User: The target is a (2Fe-2S) ferredoxin domain-containing protein from Lentisphaeria.

Target sequence: MKHTIVICMGSSCFARGNKRNLKIIEEYLAGHRIDCTLTGRGCVGKCRTGPNLSIDGENFERVDSESLIDLLEAKLKER

Starting antibody Fv, numbered sequentially along each chain: VH: QITLKESGPTLVKPTQTLTLTCTFSGFSLENPDGSLSWIRQPPGKALEWLASIKNPVVKVYNPSLKSRLTVTKDTSKNQVVLTMTNMDPVDTATYYCARDESRLFLYWGQGTLVTVSS VL: DIQMTQSPSSLSTSVGDRVTITCRASQDIEDDLAWYQQKPGKAPKLLIYDASKLQSGVASRFSGSGSGTDFTFTISSLQPEDVATYFCQQHFTLFRTFGQGTKLEIK

This is the structural model for those sequences.
Amino acid sequence: MKHTIVICMGSSCFARGNKRNLKIIEEYLAGHRIDCTLTGRGCVGKCRTGPNLSIDGENFERVDSESLIDLLEAKLKER
Amino acid sequence: QITLKESGPTLVKPTQTLTLTCTFSGFSLENPDGSLSWIRQPPGKALEWLASIKNPVVKVYNPSLKSRLTVTKDTSKNQVVLTMTNMDPVDTATYYCARDESRLFLYWGQGTLVTVSS
Amino acid sequence: DIQMTQSPSSLSTSVGDRVTITCRASQDIEDDLAWYQQKPGKAPKLLIYDASKLQSGVASRFSGSGSGTDFTFTISSLQPEDVATYFCQQHFTLFRTFGQGTKLEIK
Repeated sequence: MKHTIVICMGSSCFARGNKRNLKIIEEYLAGHRIDCTLTGRGCVGKCRTGPNLSIDGENFERVDSESLIDLLEAKLKER
Repeated sequence: QITLKESGPTLVKPTQTLTLTCTFSGFSLENPDGSLSWIRQPPGKALEWLASIKNPVVKVYNPSLKSRLTVTKDTSKNQVVLTMTNMDPVDTATYYCARDESRLFLYWGQGTLVTVSS
Repeated sequence: DIQMTQSPSSLSTSVGDRVTITCRASQDIEDDLAWYQQKPGKAPKLLIYDASKLQSGVASRFSGSGSGTDFTFTISSLQPEDVATYFCQQHFTLFRTFGQGTKLEIK
């Protein structure tokens, strides 16, 4: 199944949090051989909800590195 | 040793689709850290990153060009293919493939000049 | 997209001189900035990554500094073989972007 992940890459606050998340996402996708287009967007005035990302069009807010793996497991695994 | 080599047409007409192949050796895209990128450089101008593929099927595209680009891995060989649709004379450039590590380009092919002209 | 702006666009100087090139990012990129050297007809060569770390096998006369938005590349004593175009590149986001380049020549 082909997936799309959009990562908010705006502002230093969001980028710092999502910079670590990006590394985790890339390693997860490659390690699990998940067919994915990975892209980014700027912060459109929503700094307070960061780090923000979307998976297959569904938005997620305040994604920290500890919860990120569970999120990827929940949304990218076919079970 | 790591080597990369670009191959494909050197002359393309406007509106045609460009297909370029990167043949590589000395590393594997099956490695979780393995990534290969396409970068172009119009004569006398800045480098422009186009797309990356990370093993086996994670893809990232330059957002200004994403509707025109497709990058794929040929599973039968150590080859990555770039397809770019609707070529225009402004797309005339040297096209490189490069080994991409943490978004750094350590190893490059020699490049291939693609001219888009009637 | 993060825009990278280099200055100057070209530079002509003498062997032995100190060379300084600047690169400015349109947003904070921490220290995720690289410098490349490109000689005519050749692919770029990575010299510096993470703003200041010298790539293996690169001569010690090359150095980099800066963080955030303002970065500097320095050649402490210009050698004849350093005639090239130099590019900065941010490696902070997914969307790798390059500066427009600085052409370095010897008088």

All structures and binding changes here are computed predictions, not laboratory measurements.

In the first trial, what does VH N55S/E101K/R103S do to the interaction with the target?

Expert: Nothing notable; the predicted interaction holds. VH Ser103 gives up the arginine's salt bridge to target Glu26, VH position 55 only grazes the target, and VH position 101 has no stable contact. The bridge may be dispensable, unless another swap compensates. The starting design remains the parent sequence.

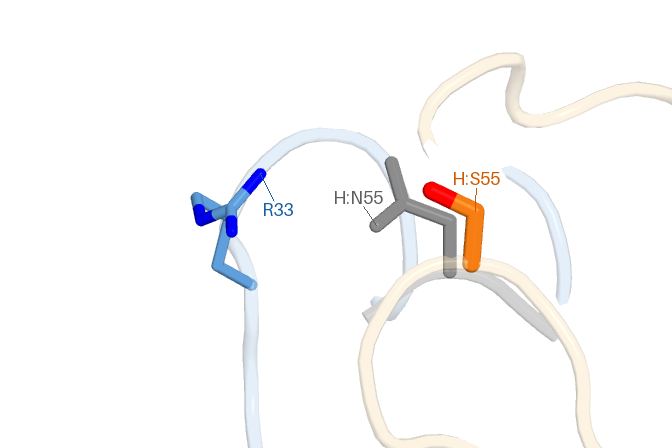
VH N55S near target Arg33, with the old side chain gray, the new one orange and target residues blue. These views use one predicted model apiece and draw its polar contacts as dashes; the text goes by what most predictions agree on, which may be fewer bonds.

User: Can I order VH S35V with VL Q55H/F95N without expecting to lose binding?

Expert: No, predicted binding drops. In CDR-L3, VL Phe95 rests against target Met9, Thr39 and Gly40, whereas asparagine offers only a hydrogen bond to the Gly40 backbone. The other two positions make no lasting contact, so lost aromatic packing is the likeliest cause.

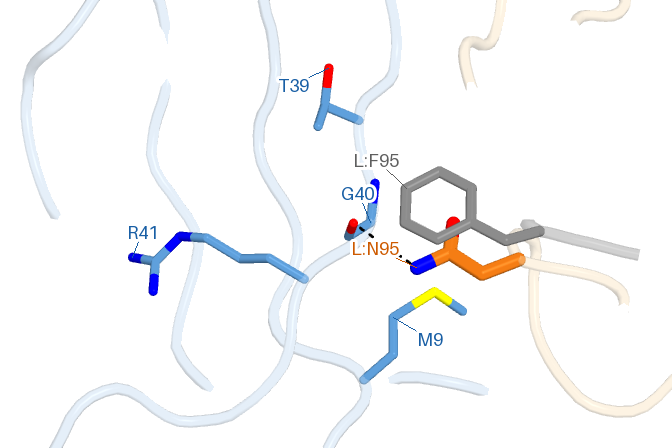
VL F95N beside target Met9, Thr39, Gly40 and Arg41.

User: Does VL D28T/E30D enhance predicted binding?

Expert: No, predicted binding is essentially unaltered. VL Asp30 keeps the glutamate's salt bridge to target Lys19, suggesting that either acid can reach it. VL Thr28 adds only a glancing contact with target Ser11.

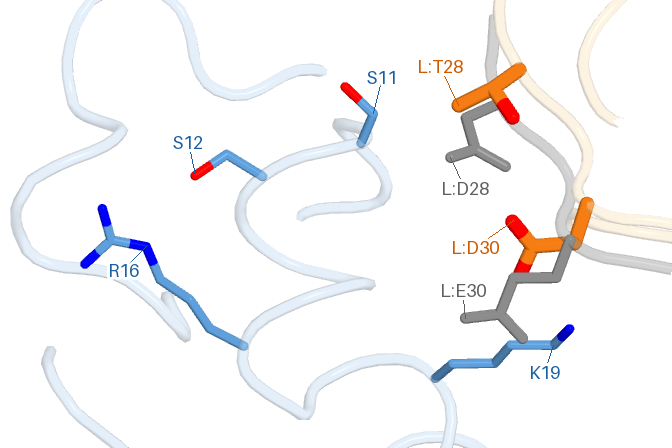
VL D28T/E30D near target Ser11, Ser12, Arg16 and Lys19.

User: Choose one label for VH V60Y/Y61L with VL F92S: beneficial, detrimental, or neutral.

Expert: Strongly detrimental, as modelled. In the parent sequence, VH Val60 and Tyr61 lie against target Leu38 and Thr37 respectively, and VL Phe92 against target Lys19. The variant cannot be placed reliably, so crowding by the new tyrosine and loss of two aromatic contacts are only possible explanations.

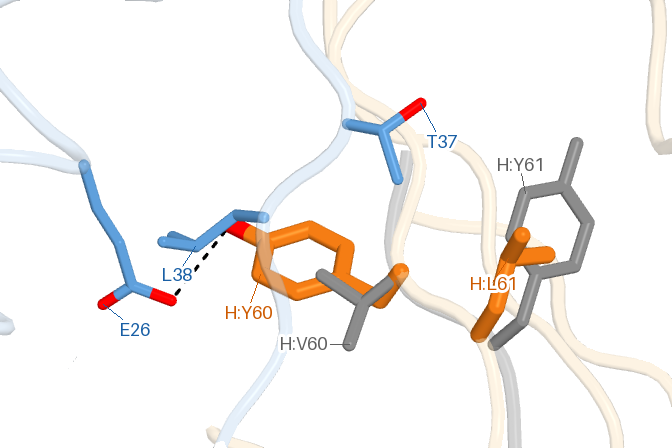
VH V60Y/Y61L near target Glu26, Thr37 and Leu38.

User: What does VH N55G with VL F92Y do to the interaction?

Expert: It greatly tightens the predicted interaction, and this becomes the parent sequence. VL Tyr92 keeps the contact with target Lys19 and adds an aromatic partner, target Phe14. VH Gly55 only brushes target Ala30, but its CDR-H2 neighbours change partners: VH Val57 gains target Arg33 and Ile34, VH Val58 gains Ala30, and VH Pro56 loosens from Arg33. Glycine's backbone freedom may help the loop settle, though neither swap can be credited alone.

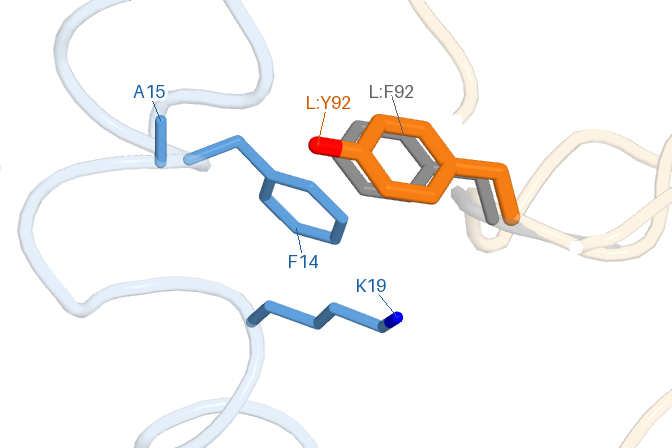
VL F92Y beside target Phe14, Ala15 and Lys19.

User: Can I order VH P32I with VL D32Q/F95Q and expect to keep binding?

Expert: No, predicted binding falls sharply, leaving no dependable model of the complex. The glutamines remove the charge pairing VL Asp32 with target Lys19 and the VL Phe95 ring covering target Met9. Those losses plausibly matter more than that of VH Pro32, which only skims target Ala30 and Gly31.

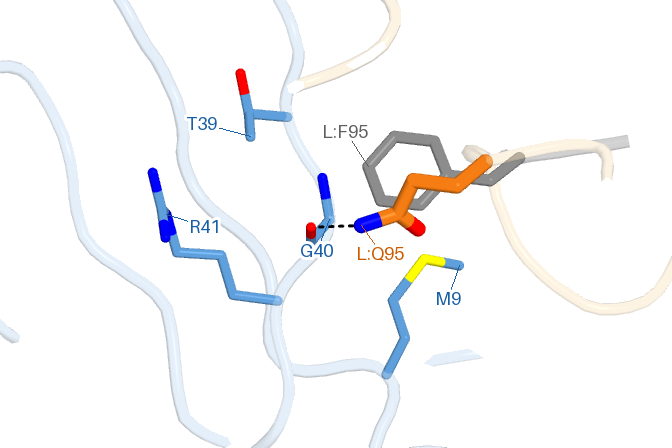
VL F95Q beside target Met9, Thr39, Gly40 and Arg41.

User: Does VH P32S/V57A enhance binding?

Expert: No, computed binding is about the same, and the parent sequence stays. VH Ala57 loses the valine's packing against target Arg33 and Ile34, but keeps Asp35 and the backbone hydrogen bond to Cys36. VH Ser32 sheds only faint contacts. New packing of VH Lys54 against target Glu26 and VH Pro56 against target Arg33 may compensate.

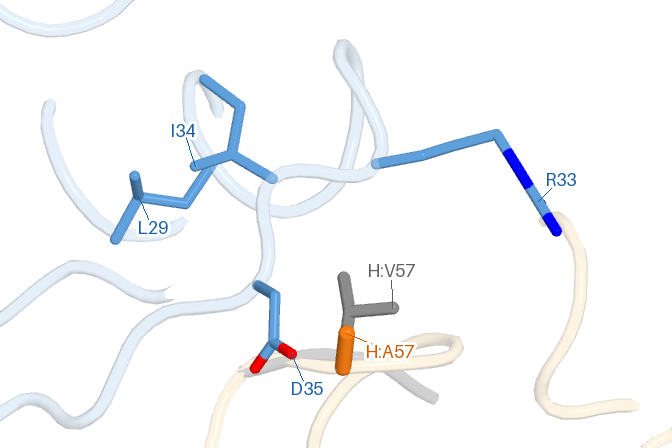
VH V57A near target Leu29, Arg33, Ile34 and Asp35.

User: Is VL K53T/F95N beneficial, detrimental, or neutral?

Expert: Detrimental, by a large predicted margin. VL Asn95 touches target Met9 and bonds to the Gly40 backbone, but lacks the ring's packing against Thr39 and Gly40. VH Val58 also loses target Ala30 and Leu38, though VH Val60 picks up the latter. VL position 53 has no stable contact, so suspicion again falls on F95N.

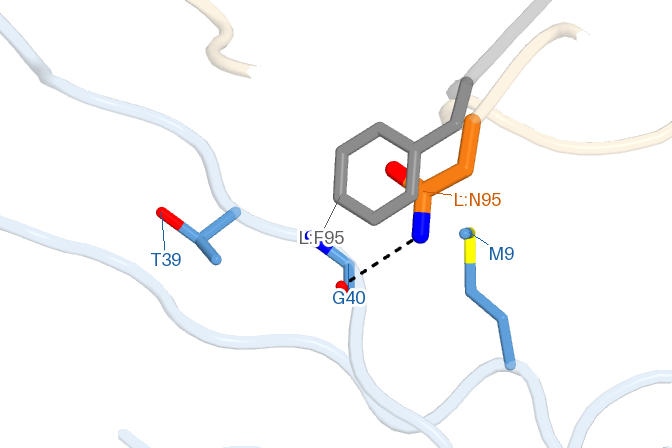
VL F95N beside target Met9, Thr39 and Gly40.

User: Say what VH E30Q/P56Q/Y61S does to the interaction.

Expert: It loosens the predicted interaction. Uncharged VH Gln30 loses the salt bridge to target Arg33, and small VH Ser61 loses the tyrosine's contact with target Thr37. VH position 56 grazes Arg33 either way. Target Asp35 also loses its packing with VH Val57 and its salt bridge with VH Lys59, so several losses may add up.

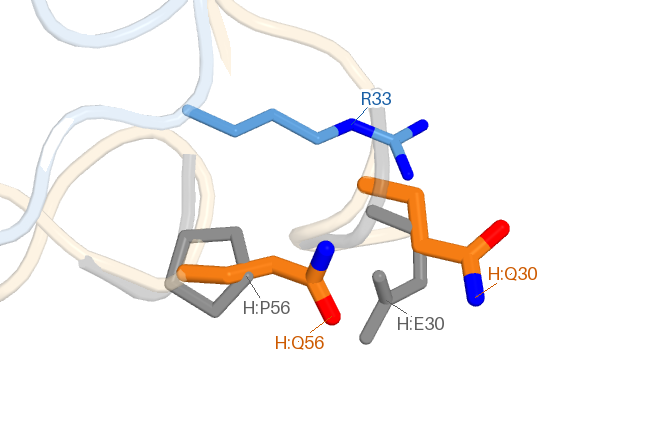
VH E30Q/P56Q near target Arg33.

User: Can I order VH V60I/E101K with VL D28H without expecting to lose binding?

Expert: Yes, binding is predicted to improve, and this becomes the parent sequence. The longer VH Ile60 keeps a light touch on target Leu38 and also brushes Glu26, against which VH Lys54 now packs. VL His28 newly grazes target Ser11, while VH Lys101, like the glutamate, has no lasting contact. These small changes do not clearly explain the gain.

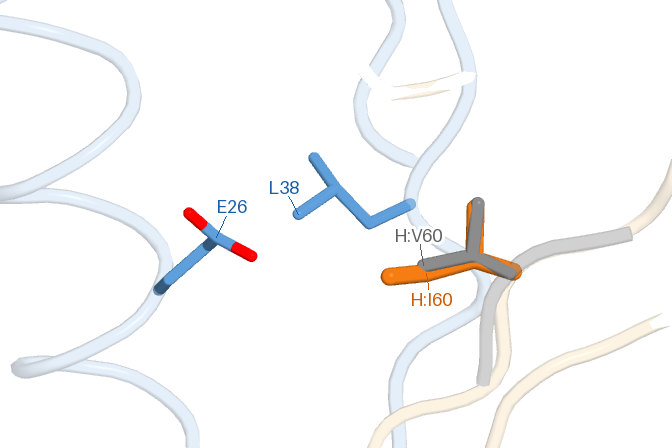
VH V60I near target Glu26 and Leu38.

User: Does VH V58I/I60R/Y61F enhance binding?

Expert: No, it greatly reduces predicted binding, and the variant's placement is uncertain. In the parent sequence, VH Val58 meets target Leu29, VH Ile60 skims target Glu26 and Leu38, and VH Tyr61 meets target Thr37. Extra bulk and a charge may fit poorly beside those leucines.

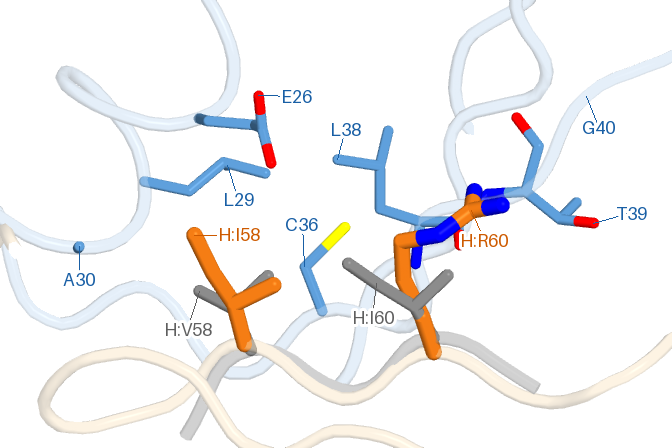
VH V58I/I60R laid onto the parent sequence's pose, near target Glu26, Leu29 and Leu38.

User: Choose one label for VL H28D/F95N: beneficial, detrimental, or neutral.

Expert: Strongly detrimental in the prediction. VL Asn95 trades packing against target Met9, Thr39 and Gly40 for a hydrogen bond to the Gly40 backbone, and VL Asp28 loses the faint touch on target Ser11. The polar bond again appears a poor substitute for a broad nonpolar surface.

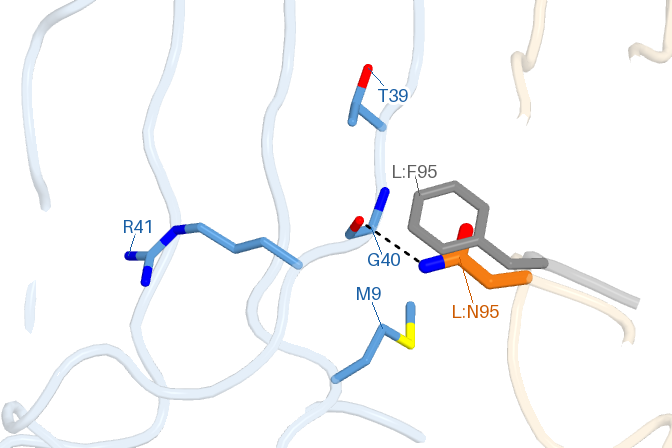
VL F95N near target Met9, Thr39, Gly40 and Arg41.

User: What does VL D32S/F95M do to the interaction?

Expert: It loosens the modelled interaction severely, with no trustworthy bound structure. VL Ser32 cannot replace the aspartate's salt bridge to target Lys19. VL Met95 stays hydrophobic but lacks the flat ring that covered target Met9, Thr39 and Gly40. Either swap could be responsible.

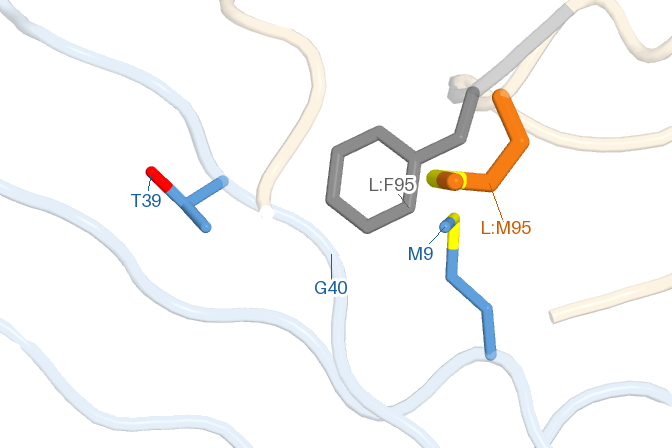
VL F95M beside target Met9, Thr39 and Gly40.

User: Can I order VH V58E with VL T93F and expect to keep binding?

Expert: No, predicted binding drops steeply. Glutamate puts a charge where VH Val58 meets nonpolar target Leu29, and phenylalanine adds bulk where VL Thr93 meets target Met9. Charge burial or crowding could explain it, but the complex is too uncertain to tell.

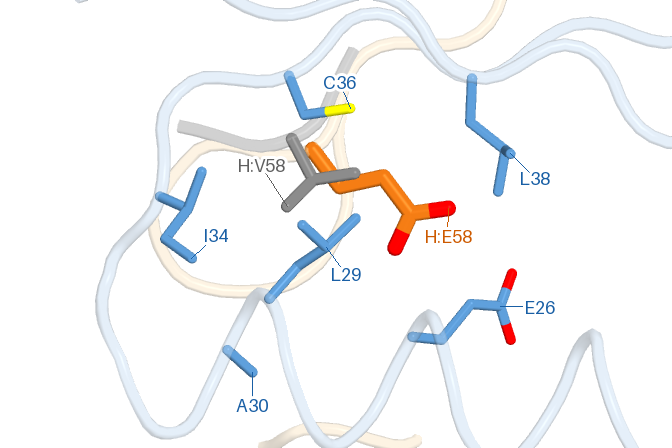
VH V58E near target Leu29, Ala30, Ile34 and Leu38.

User: Does VL H28D/Y92F/F95N enhance binding?

Expert: No, computed binding is much weaker. VL Phe92 keeps the tyrosine's contacts with target Phe14 and Lys19, but VL Asn95 retains only target Met9, and VL Asp28 leaves target Ser11. VL Leu94 also loses target Thr39, and VH Val57 its backbone bond to target Cys36, so the disturbance reaches both chains.

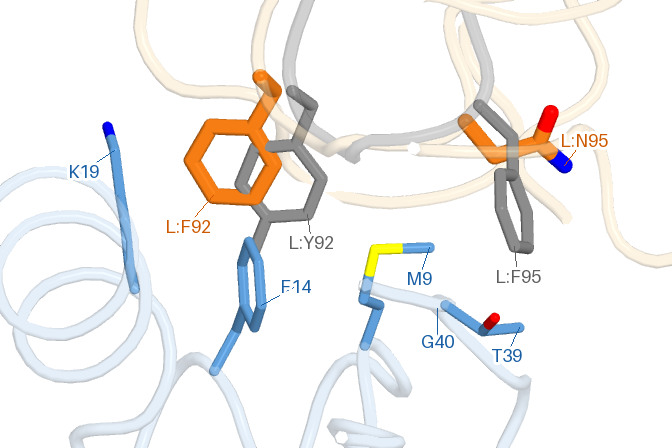
VL Y92F/F95N with target Met9, Phe14, Lys19, Thr39 and Gly40.

User: Is VH V58I with VL Q27T/E30Y beneficial, detrimental, or neutral?

Expert: Predicted to be highly detrimental, with no reliable placement. The swaps replace VL Gln27, which hydrogen-bonds to target Ser11, and VL Glu30, which pairs with target Lys19, while enlarging VH Val58 beside target Leu29. Lost polar contacts and crowding are both plausible causes.

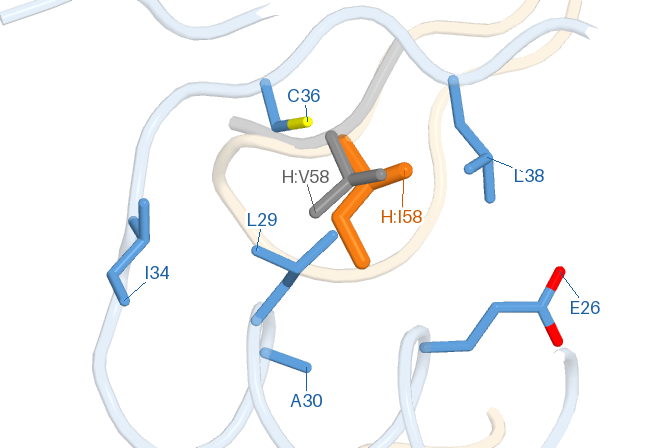
VH V58I near target Leu29, Ala30, Ile34 and Leu38.

User: Say what VH V57H/I60R does to the interaction.

Expert: It greatly loosens the predicted interaction, and the new contacts cannot be trusted. Histidine may fit badly where VH Val57 lies along target Arg33, Ile34 and Asp35. VH Arg60 accompanies a large loss again, hinting that nearby target Glu26 does not make a long cation welcome.

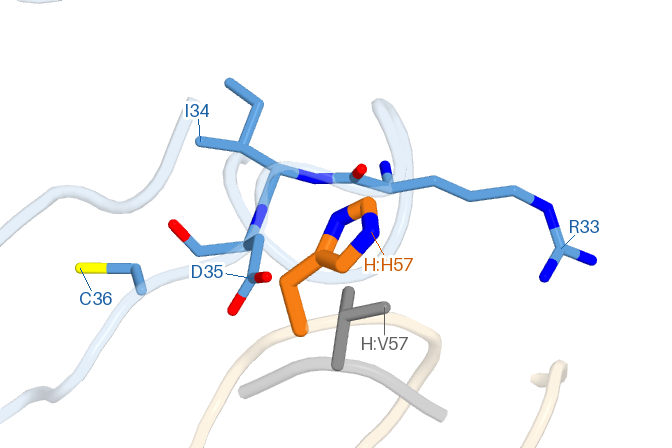
VH V57H laid onto the parent sequence's pose, beside target Arg33, Ile34, Asp35 and Cys36.

User: Can I order VL Y92F/F95N without expecting to lose binding?

Expert: No, a large drop is predicted. VL Phe92 still meets target Phe14 and Lys19, while VL Asn95 keeps only target Met9. VL Leu94 again loses target Thr39, and VH Val57 its bond to target Cys36. VL His28 is retained, so the drop does not require its removal. F95N is the recurring suspect, although it never appears alone.

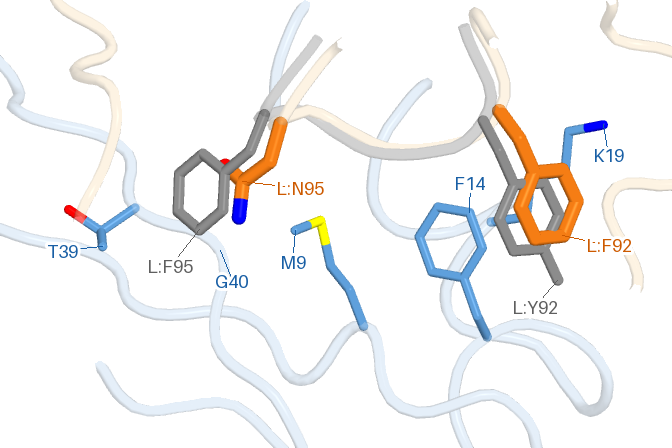
VL Y92F/F95N near target Met9, Phe14, Lys19, Thr39 and Gly40.

User: Which design is best overall, and what does this target want from a binder?

Expert: The best carries VH N55G/V60I/E101K and VL D28H/F92Y, with a confidently modelled interface and far better predicted binding than the start.

Its sequence: VH: QITLKESGPTLVKPTQTLTLTCTFSGFSLENPDGSLSWIRQPPGKALEWLASIKGPVVKIYNPSLKSRLTVTKDTSKNQVVLTMTNMDPVDTATYYCARDKSRLFLYWGQGTLVTVSS VL: DIQMTQSPSSLSTSVGDRVTITCRASQHIEDDLAWYQQKPGKAPKLLIYDASKLQSGVASRFSGSGSGTDFTFTISSLQPEDVATYFCQQHYTLFRTFGQGTKLEIK

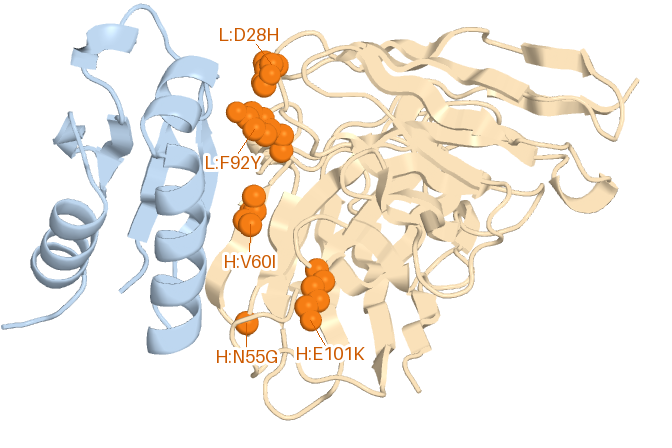
The whole final complex, target pale blue and binder pale orange, with side chains that differ from the start as orange spheres.

The predictions favor a hydrophobic CDR-L3, with VL Leu94 against target Met9, Leu22, Leu38 and Thr39, and VL Phe95 over Met9, Thr39 and Gly40. Every variant lacking that ring fares worse. Around target Lys19 they favor acids at VL positions 30 and 32, with aspartate or glutamate serving at 30, and an aromatic at VL position 92, tyrosine in the best design, that also reaches target Phe14.

In CDR-H2, they favor backbone hydrogen bonds from VH Val57 and Lys59 to the target strand at Cys36 and Leu38. The best design supports these with flexible VH Gly55, compact nonpolar VH Val58 against target Leu29, aliphatic VH Ile60, and VH Tyr61 against target Thr37. Nearby, VH Glu30 pairs with target Arg33.

Since swaps always come in groups, each preference is an inference. On that footing, the predictions disfavor polar residues at VL position 95, removing the acids around target Lys19, and charged or much larger side chains at VH positions 58 and 60.